Mutating a nanobody against a polyketide cyclase

The target is a polyketide cyclase from Lysinibacillus. Its binding site is a largely nonpolar surface assembled from loops, helices and strands.

Target sequence: MSGKLPDIVKTITLNAPIEKVWDTVATAEKIASWFMPNDFQPIEGHEFTIQSPFGPSPCKVERVDAPHFLRFAWDEDGWFVTFELKEVGEQTEFTLTHGGWKEASHIIPKANAATEAIRTKMDGGWTMIIHHKLKEIAEA

Starting nanobody sequence: QLQLVESGGGLVQAGGSMRLSCAASRNLFGNFNGWHRQAPGKQRELVAKIEGGKTKVADSVKGRFTISRDNTKNTVYLQMNSLKVEDTAVYYCAAYFPIMFLDYWGQGTQVTVSS

Structure prediction before any mutation:
């Protein structure tokens, strides 16, 4: 009946070199244009905030291996996000993981909603963002 | 919680100009914003939007209306020029959060264009 919900994983091949894709996903102004307002810096240990519809979300950069890998903790309910970039010829394979989901019935305090409900919305939202907004900016 | 408050509406003669403002309670930089309108008996329709730093306006107002954003004031604007009687409607501003499929709306401001 209960158990931690699986990670959200989205993979796309982008028609852009890895350095361009890295800039798109590891620069605060670029992140804001496809995601949400923030003061991110790609520096391990850097604490930053994402301005979400539920209020400010505290975050911390946990690992950076530019231009290939980025991990940060998101909010205070155990979430993490990773970006993984691989060169494929002149293109870049980009993989986003959003994990740290608890049991389906767990209430996320900031959202006052069940984890399953929020994860279901974010699963669709990540697809929309990656295949439309991020792709457009990265390939411009 | 994000709150949006429109201002600047009212009565204007055809051919005139009007600027609507939408003040947000939090930073709108990087968010997706729009203006919609609903004329009596009609469905709400998109008028203009900002999406990923780019702007677009509906064909019916192209060349006459401009959307802009001032992130230092957390405000989105709709500049309306060469107003027509057909522009009469309640105008609503919106902020969209695609990651959650969430849309936030203001209360609306009436624009009335008289001949």
């Amino acid at each position: 009946m209960s158990g931690k919900l699986p990670d959200i994983v989205k993979t796309i091949t982008l028609n852009a070199p890895i350095e361009k894709v890295w800039d798109t996903v590891a620069t605060a102004e670029k992140i804001a244009s496809w995601f949400m307002p923030n003061d991110f810096q790609p520096i391990e240990g850097h604490e930053f905030t994402i301005q979400s519809p539920f209020g400010p979300s505290p975050c911390k950069v946990e690992r950076v291996d530019a231009p290939h890998f980025l991990r940060f903790a998101w909010d205070e309910d155990g979430w993490f996000v990773t970006f993984e970039l691989k060169e494929v010829g002149e293109q870049t394979e980009f993989t986003l993981t959003h994990g740290g989901w608890k049991e389906a019935s767990h209430i996320i305090p900031k959202a006052n909603a069940a984890t399953e409900a929020i994860r279901t919305k974010m699963d669709g939202g990540w697809t929309m963002i990656i295949h439309h907004k991020l792709k457009e900016i990265a390939e411009a | 919680q994000l709150q949006l408050v429109e201002s600047g509406g009212g009565l204007v003669q055809a051919g005139g100009s009007m600027r609507l403002s939408c003040a947000a309670s939090r930073n709108l930089f990087g968010n997706f914003n729009g203006w919609h309108r609903q004329a009596p008996g009609k469905q709400r329709e998109l008028v203009a939007k900002i999406e990923g730093g780019k702007t677009k306006v509906a064909d019916s107002v192209k060349g006459r209306f401009t959307i802009s954003r001032d992130n230092t004031k957390n405000t989105v604007y709709l500049q309306m020029n060469s107003l027509k009687v057909e522009d009469t409607a309640v105008y609503y501003c919106a902020a969209y959060f695609p990651i959650m499929f969430l849309d936030y709306w203001g209360q609306g401001t009436q624009v009335t264009v008289s001949s």

Numbering is sequential along each chain. The target's site includes loop residues Phe35 to Pro37 and Ser52 to Gly55, along with helical residues such as Lys121, Met122, Trp126, Ile129 and Lys133. The starting binder engages it mainly through CDR3, the third of its binding loops. All structures and binding outcomes here are computed, and none has been checked by experiment. Each candidate is made from the best design so far, initially the starting nanobody, and mutations are always in the binder.

1. Ile99→Pro and Phe101→Gln alter CDR3. Ile99 nestles among target Phe35, Met36, Met122, Gly125, Trp126 and Ile129, while Phe101 covers target Gly124 and Gly125. The binder bearing these mutations is predicted to stick far worse than the starting design, which is retained. No reliable bound structure emerges. Proline may both underfill the hydrophobic pocket and distort the loop, although its effect is not isolated.

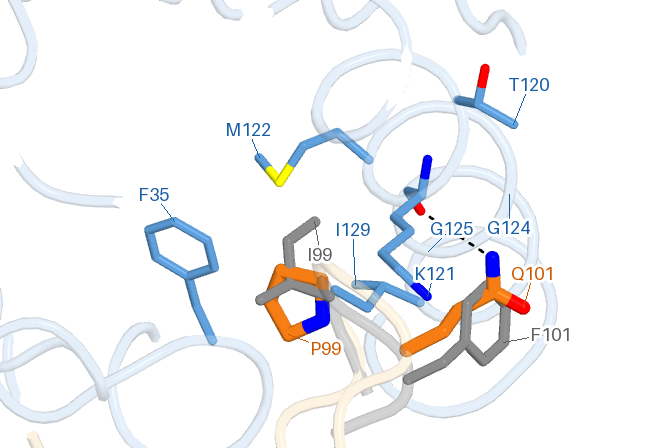
Ile99→Pro and Phe101→Gln, with old side chains gray, new ones orange, and target residues including Phe35, Met122 and Gly124 blue. Only one of the repeated predictions is pictured each time, with dashes for its possible hydrogen bonds; the text follows the consensus of the predictions, so the two can differ.

2. Phe32→Tyr, Phe97→Pro and Tyr104→Phe replace aromatic residues. Phe32 touches target Trp34 and Lys133, Phe97 target Met36 and Pro53, and Tyr104 that same proline. Modelled binding moves sharply downward, and the candidate is discarded. Its placement is uncertain, but losing a ring and restricting the backbone at position 97 could disrupt CDR3.

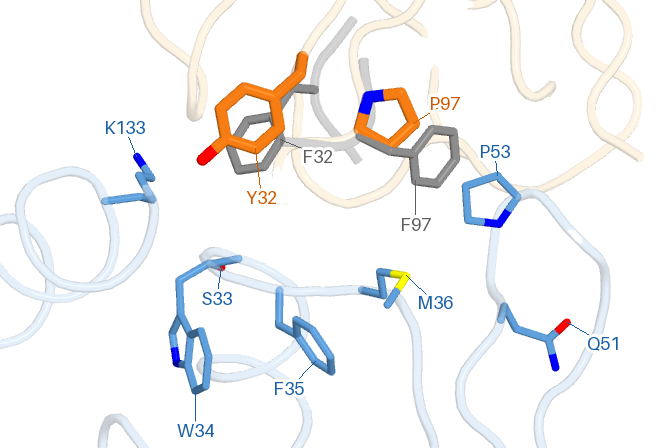
Phe97→Pro and Phe32→Tyr, with target Trp34, Met36, Pro53 and Lys133.

3. Phe97→Leu, Pro98→His and Met100→Tyr come together. Phe97 rests on target Met36 and Pro53, Pro98 grazes target Gly125, Ile129 and Lys133, and Met100 meets target Phe54 and Met122. After these mutations, the binder is expected to bind far more loosely, so the starting design stays. Without a dependable model of the complex, contacts cannot explain the loss.

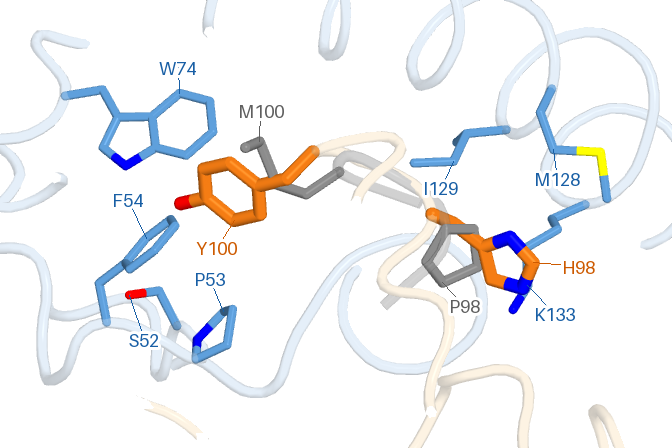
Met100→Tyr and Pro98→His, with target Phe54, Ile129 and Lys133.

4. Phe32→His changes the CDR1 ring lying against target Trp34 and Lys133, and Gly52→Tyr enlarges a CDR2 residue that skims target Ser33. The pair is predicted to render the binder less potent at binding and is dropped. Tyr52 reaches target Ser33, Trp34 and Lys133, but His32 makes no lasting contact, and binder Lys54 loses its salt bridge to target Glu136. The new packing apparently fails to repay the losses.

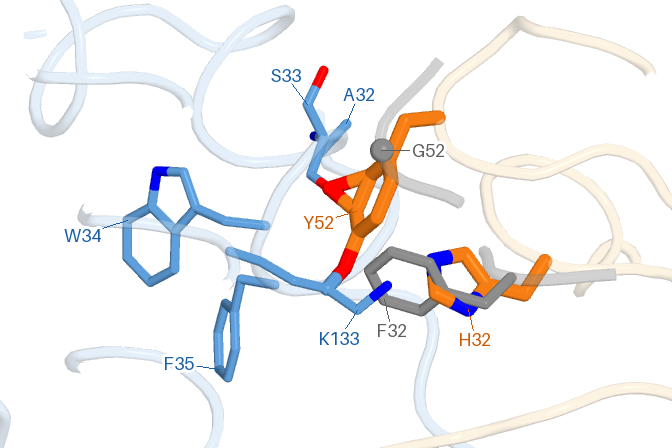
Gly52→Tyr and Phe32→His, with target Ser33, Trp34 and Lys133.

5. This candidate carries Leu28→His, Phe97→Ser and Ile99→Ala. Leu28 only brushes target Pro37, whereas Phe97 covers target Met36 and Pro53 and Ile99 fills the pocket. Predicted affinity decreases greatly relative to the starting design, which stands. No convincing binding arrangement is found, plausibly because serine and alanine together offer too little nonpolar surface to bury.

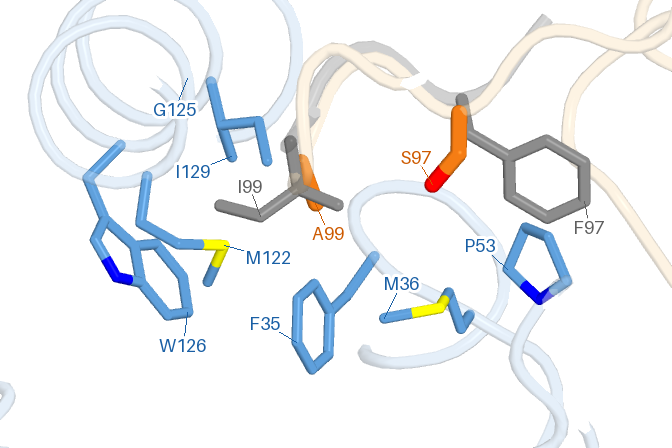
Ile99→Ala and Phe97→Ser, with target Phe35, Met36, Pro53 and Trp126.

6. Glu51→Ala removes a salt bridge to target Lys133, Phe97→Trp enlarges the ring on target Met36 and Pro53, and Leu102→Phe alters a contact with target Pro53 and Phe54. The resulting binder is modelled to stick far worse and is set aside. It cannot be placed reliably, so lost charge pairing and crowding are only possible explanations.

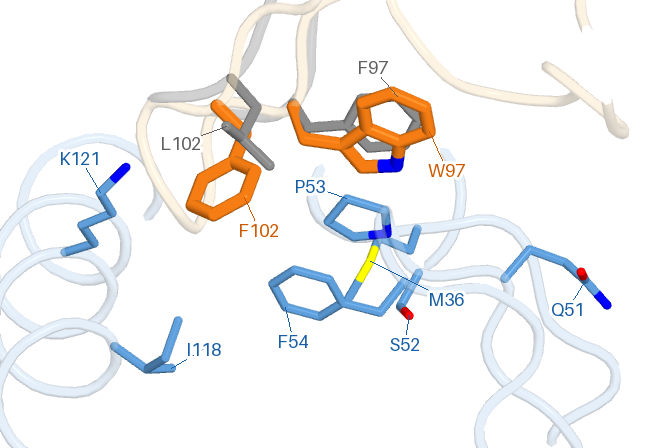
Phe97→Trp and Leu102→Phe, with target Met36, Pro53 and Phe54.

7. Gly30→Thr accompanies Phe101→Gln. Gly30 lightly touches target Ala32 and Ser33, and Phe101 lies over target Gly124 and Gly125. Per the model, binding moves upward, making this the best design so far. Thr30 merely grazes target Pro37, while Gln101 still touches target Gly124 and hydrogen-bonds to the backbone of target Lys121. An amide may suit this exposed helix backbone, though either mutation could contribute. The result also points to proline as the likelier problem in candidate 1.

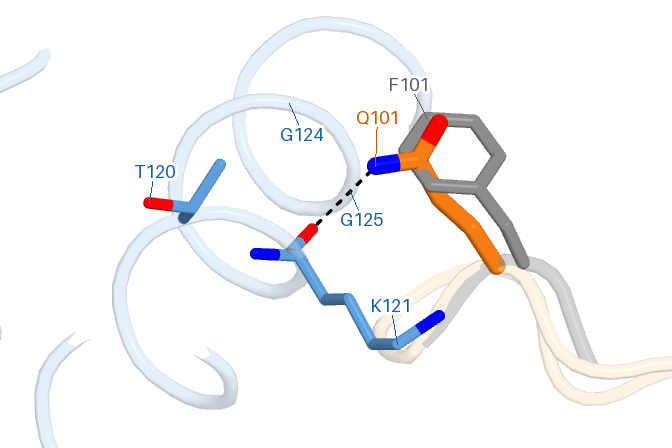
Phe101→Gln, with target Lys121, Gly124 and Gly125.

8. Phe97→Tyr, Met100→Tyr and Tyr104→Phe change residues that now all touch target Pro53, with Met100 also meeting target Phe54 and Met122. After these mutations, the binder is expected to bind tighter, and all are carried forward. Those contacts persist, both new tyrosines add target Met36, and binder Ile99 regains contact with target Met122. Rings pack well against methionine and proline, which may explain the joint gain. Tyr100 also appeared in candidate 3, so it does not ensure improvement.

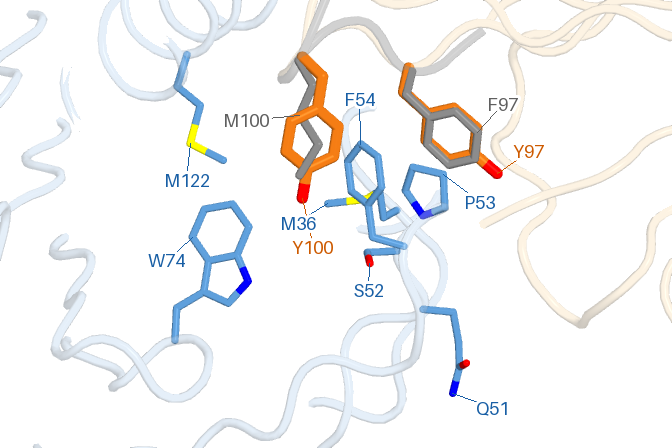
Met100→Tyr and Phe97→Tyr, with target Met36, Pro53, Phe54 and Met122.

9. Tyr97→His and Phe104→Pro replace rings lying against target Pro53, the former also against target Met36. In the prediction, they render the binder far less potent at binding than candidate 8, which remains in place. His97 keeps its partners, but Pro104 holds no stable contact. The nanobody shifts, losing hydrogen bonds to target Ala32 and Lys133. The original rings may help fix its orientation.

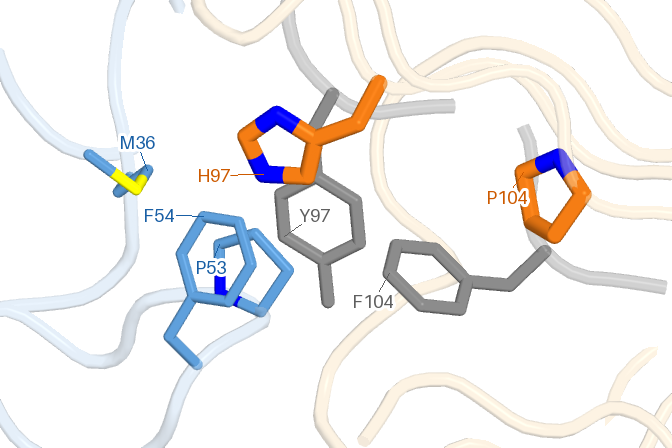
Tyr97→His and Phe104→Pro, with target Met36, Pro53 and Phe54.

10. Leu28→Ser shortens a residue now resting on target Ser52 and Pro53, and Gly52→Asp adds charge where glycine skims target Ser33. Computed affinity roughly matches the best design so far, and neither mutation is adopted. Ser28 touches target Pro37, and binder Asp52 and Glu51 form salt bridges with target Lys133. However, Glu51 also approaches the like-charged target Glu136, and hydrogen bonds are lost, so gains and costs may cancel.

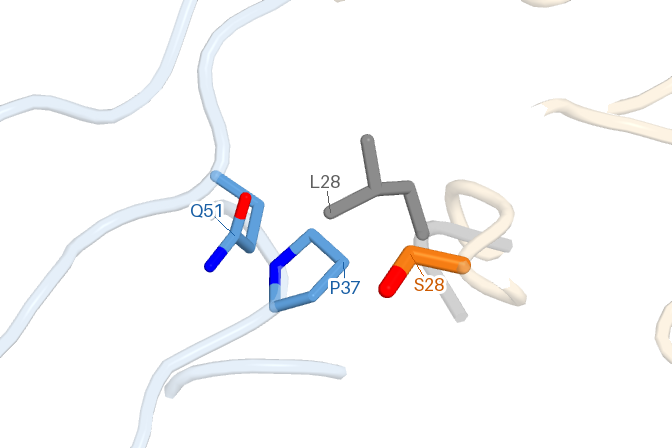
Leu28→Ser, with the old binder overlaid on the new pose beside target Pro37 and Gln51.

11. Leu28→Met and Phe29→Gly alter CDR1, where Leu28 contacts target Ser52 and Pro53 and Phe29 scarcely reaches target Pro37. The binder bearing both is predicted to stick better and becomes the best design so far. The new residues only brush target Pro37, but their neighbours rearrange. Binder Asn27 settles on that proline, while Thr30 and Asn31 hydrogen-bond to the backbones of target Ala32 and Phe35, respectively. Although other contacts disappear, including packing on target Trp34, glycine's flexibility may let the loop fit better overall.

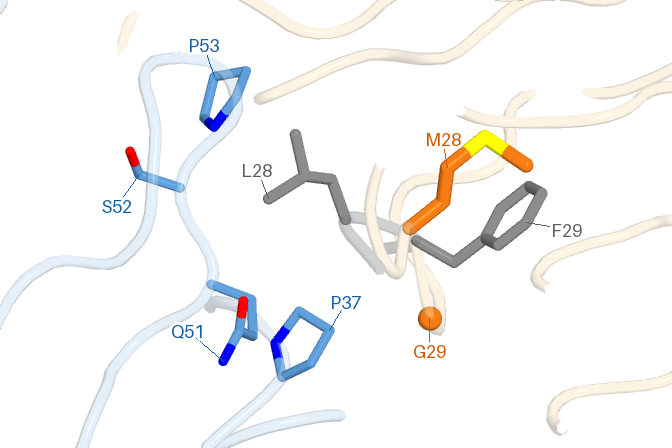
Leu28→Met and Phe29→Gly, with target Pro37, Ser52 and Pro53.

12. Tyr97→Phe removes a hydroxyl from the ring on target Met36 and Pro53. Ile99→Tyr replaces the side chain enclosed by target Phe35, Met36, Met122, Trp126 and Ile129. Modelled binding moves steeply downward from candidate 11, which is kept. Phe97 loses target Met36, and Tyr99 loses target Met122 and Trp126, suggesting that the long polar ring seats poorly in the pocket.

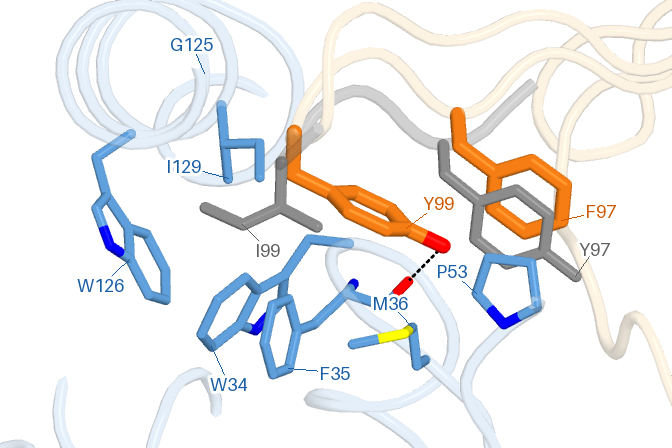
Ile99→Tyr and Tyr97→Phe, with target Phe35, Met36, Pro53 and Trp126.

13. Tyr97→Trp, Ile99→Phe and Tyr100→Trp enlarge the pocket residue and both tyrosines on target Met36 and Pro53. Afterward, the binder is expected to bind far more loosely, and the candidate is rejected. Yet its contacts spread: Trp97 adds target Pro37 and Ser52, Phe99 adds target Trp74 and Gly125, and Trp100 makes a backbone hydrogen bond with target Lys121. Binder Asn31 and Pro98 lose their holds on target Phe35 and Ile129, so the extra bulk may displace its neighbours.

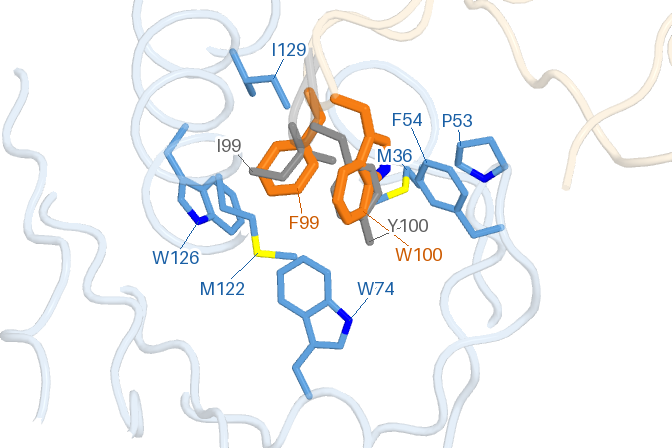
Ile99→Phe and Tyr100→Trp, with target Met36, Phe54, Trp74 and Met122.

14. Arg26→Gln changes a residue lying on target Pro53 and Gly55, while Ile99→Tyr again replaces the pocket's isoleucine. These mutations are predicted to render the binder much less potent at binding and are not kept. Gln26 hydrogen-bonds to the backbone of target Ser52, and Tyr99 to target His98 and Trp126. However, position 99 loses target Met36, and binder Thr30 loses its bond to target Ala32. New hydrogen bonds may not compensate for accommodating a larger, more polar side chain.

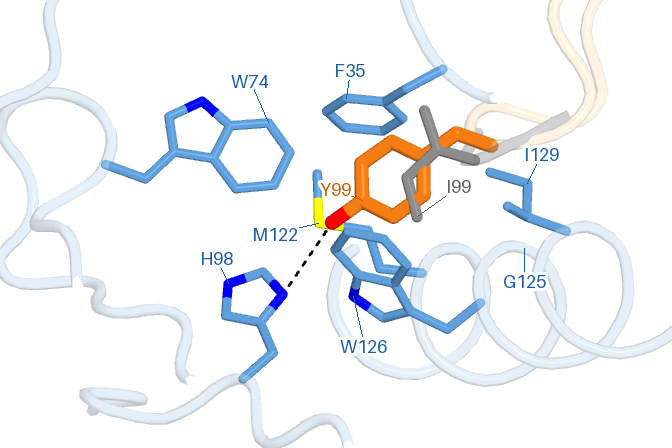
Ile99→Tyr, with target Phe35, Trp74, His98 and Trp126.

15. This candidate combines Tyr97→Trp, Pro98→Leu and Leu102→Asp. Tyr97 touches target Met36 and Pro53, Pro98 target Ile129, and Leu102 target Phe54. Predicted affinity decreases relative to the best design so far, which stays. Trp97 keeps the same partners, Leu98 adds target Met128 and Lys133, and Asp102 trades nonpolar packing for a salt bridge with target Lys121. That trade, or the loss of binder Asn31's bond to target Phe35, may outweigh the gains.

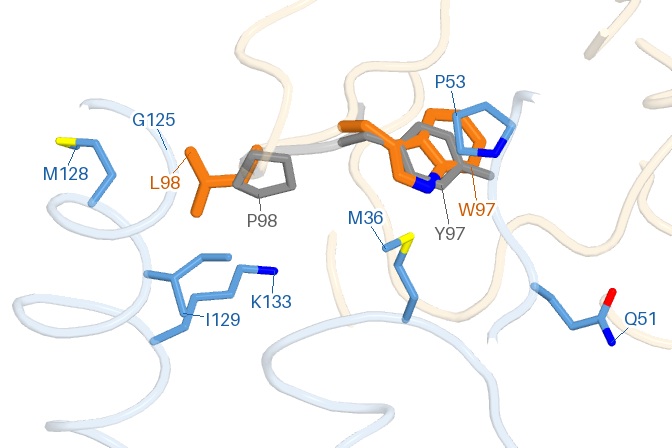
Pro98→Leu and Tyr97→Trp, with target Met36, Pro53, Met128 and Ile129.

16. Asn31→Asp replaces the amide bonded to the backbone of target Phe35, and Tyr97→Phe alters the ring on target Met36 and Pro53. The binder bearing them is predicted to stick worse than the best design so far and is discarded. Phe97 retains both contacts, whereas Asp31 exchanges the hydrogen bond for a salt bridge with target Lys133. Aspartate's inability to donate a side-chain hydrogen bond is a plausible cause, though the missing hydroxyl could also matter.

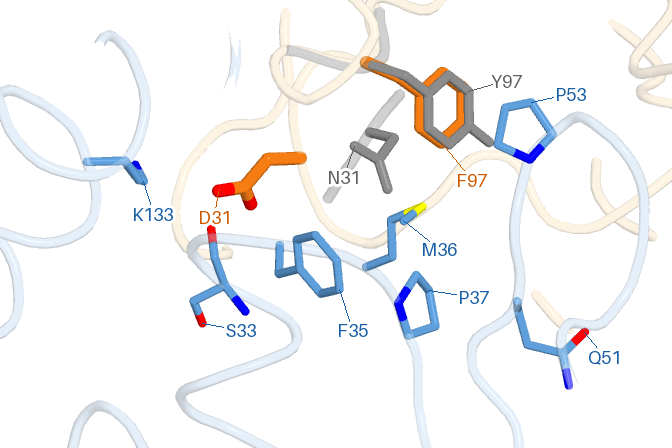
Tyr97→Phe and Asn31→Asp, with target Phe35, Met36, Pro53 and Lys133.

The best design overall is candidate 11, carrying Leu28→Met, Phe29→Gly, Gly30→Thr, Phe97→Tyr, Met100→Tyr, Phe101→Gln and Tyr104→Phe. It is predicted to bind far better than the starting nanobody, and its interface is modelled with confidence.

Final sequence: QLQLVESGGGLVQAGGSMRLSCAASRNMGTNFNGWHRQAPGKQRELVAKIEGGKTKVADSVKGRFTISRDNTKNTVYLQMNSLKVEDTAVYYCAAYYPIYQLDFWGQGTQVTVSS

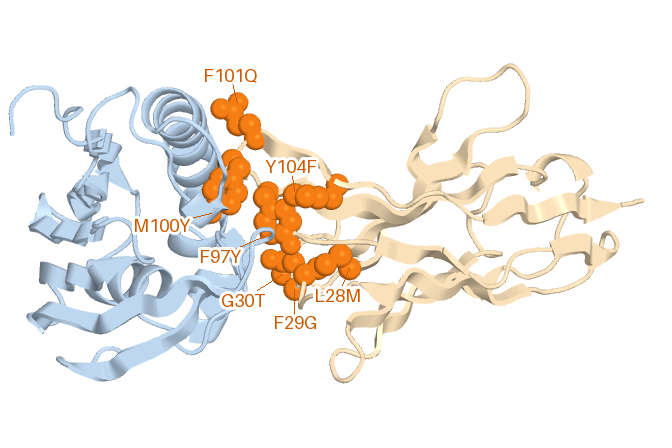
The final complex, with the target pale blue, the binder pale orange and side chains that differ from the start as orange spheres.

Against this target, the predictions favor a closely fitted hydrophobic CDR3. Binder Ile99 supplies a branched aliphatic side chain to the pocket formed by target Phe35, Met36, Met122, Trp126 and Ile129, with binder Pro98 alongside. The binder's Tyr97, Tyr100 and Phe104 set rings around target Pro53, and its Leu102 covers target Phe54. Binder Leu2 and Arg26 also meet target Pro53.

Around this core, the predictions favor neutral polar residues that bond to target backbone, namely binder Thr30, Asn31 and Gln101, with a flexible glycine at position 29. They disfavor combinations that replace Ile99 with small or aromatic residues, put tryptophan at 97, or introduce prolines into CDR3, and no candidate with an added aspartate salt bridge improves predicted binding. Because every candidate carries several mutations, these preferences are inferred from combinations.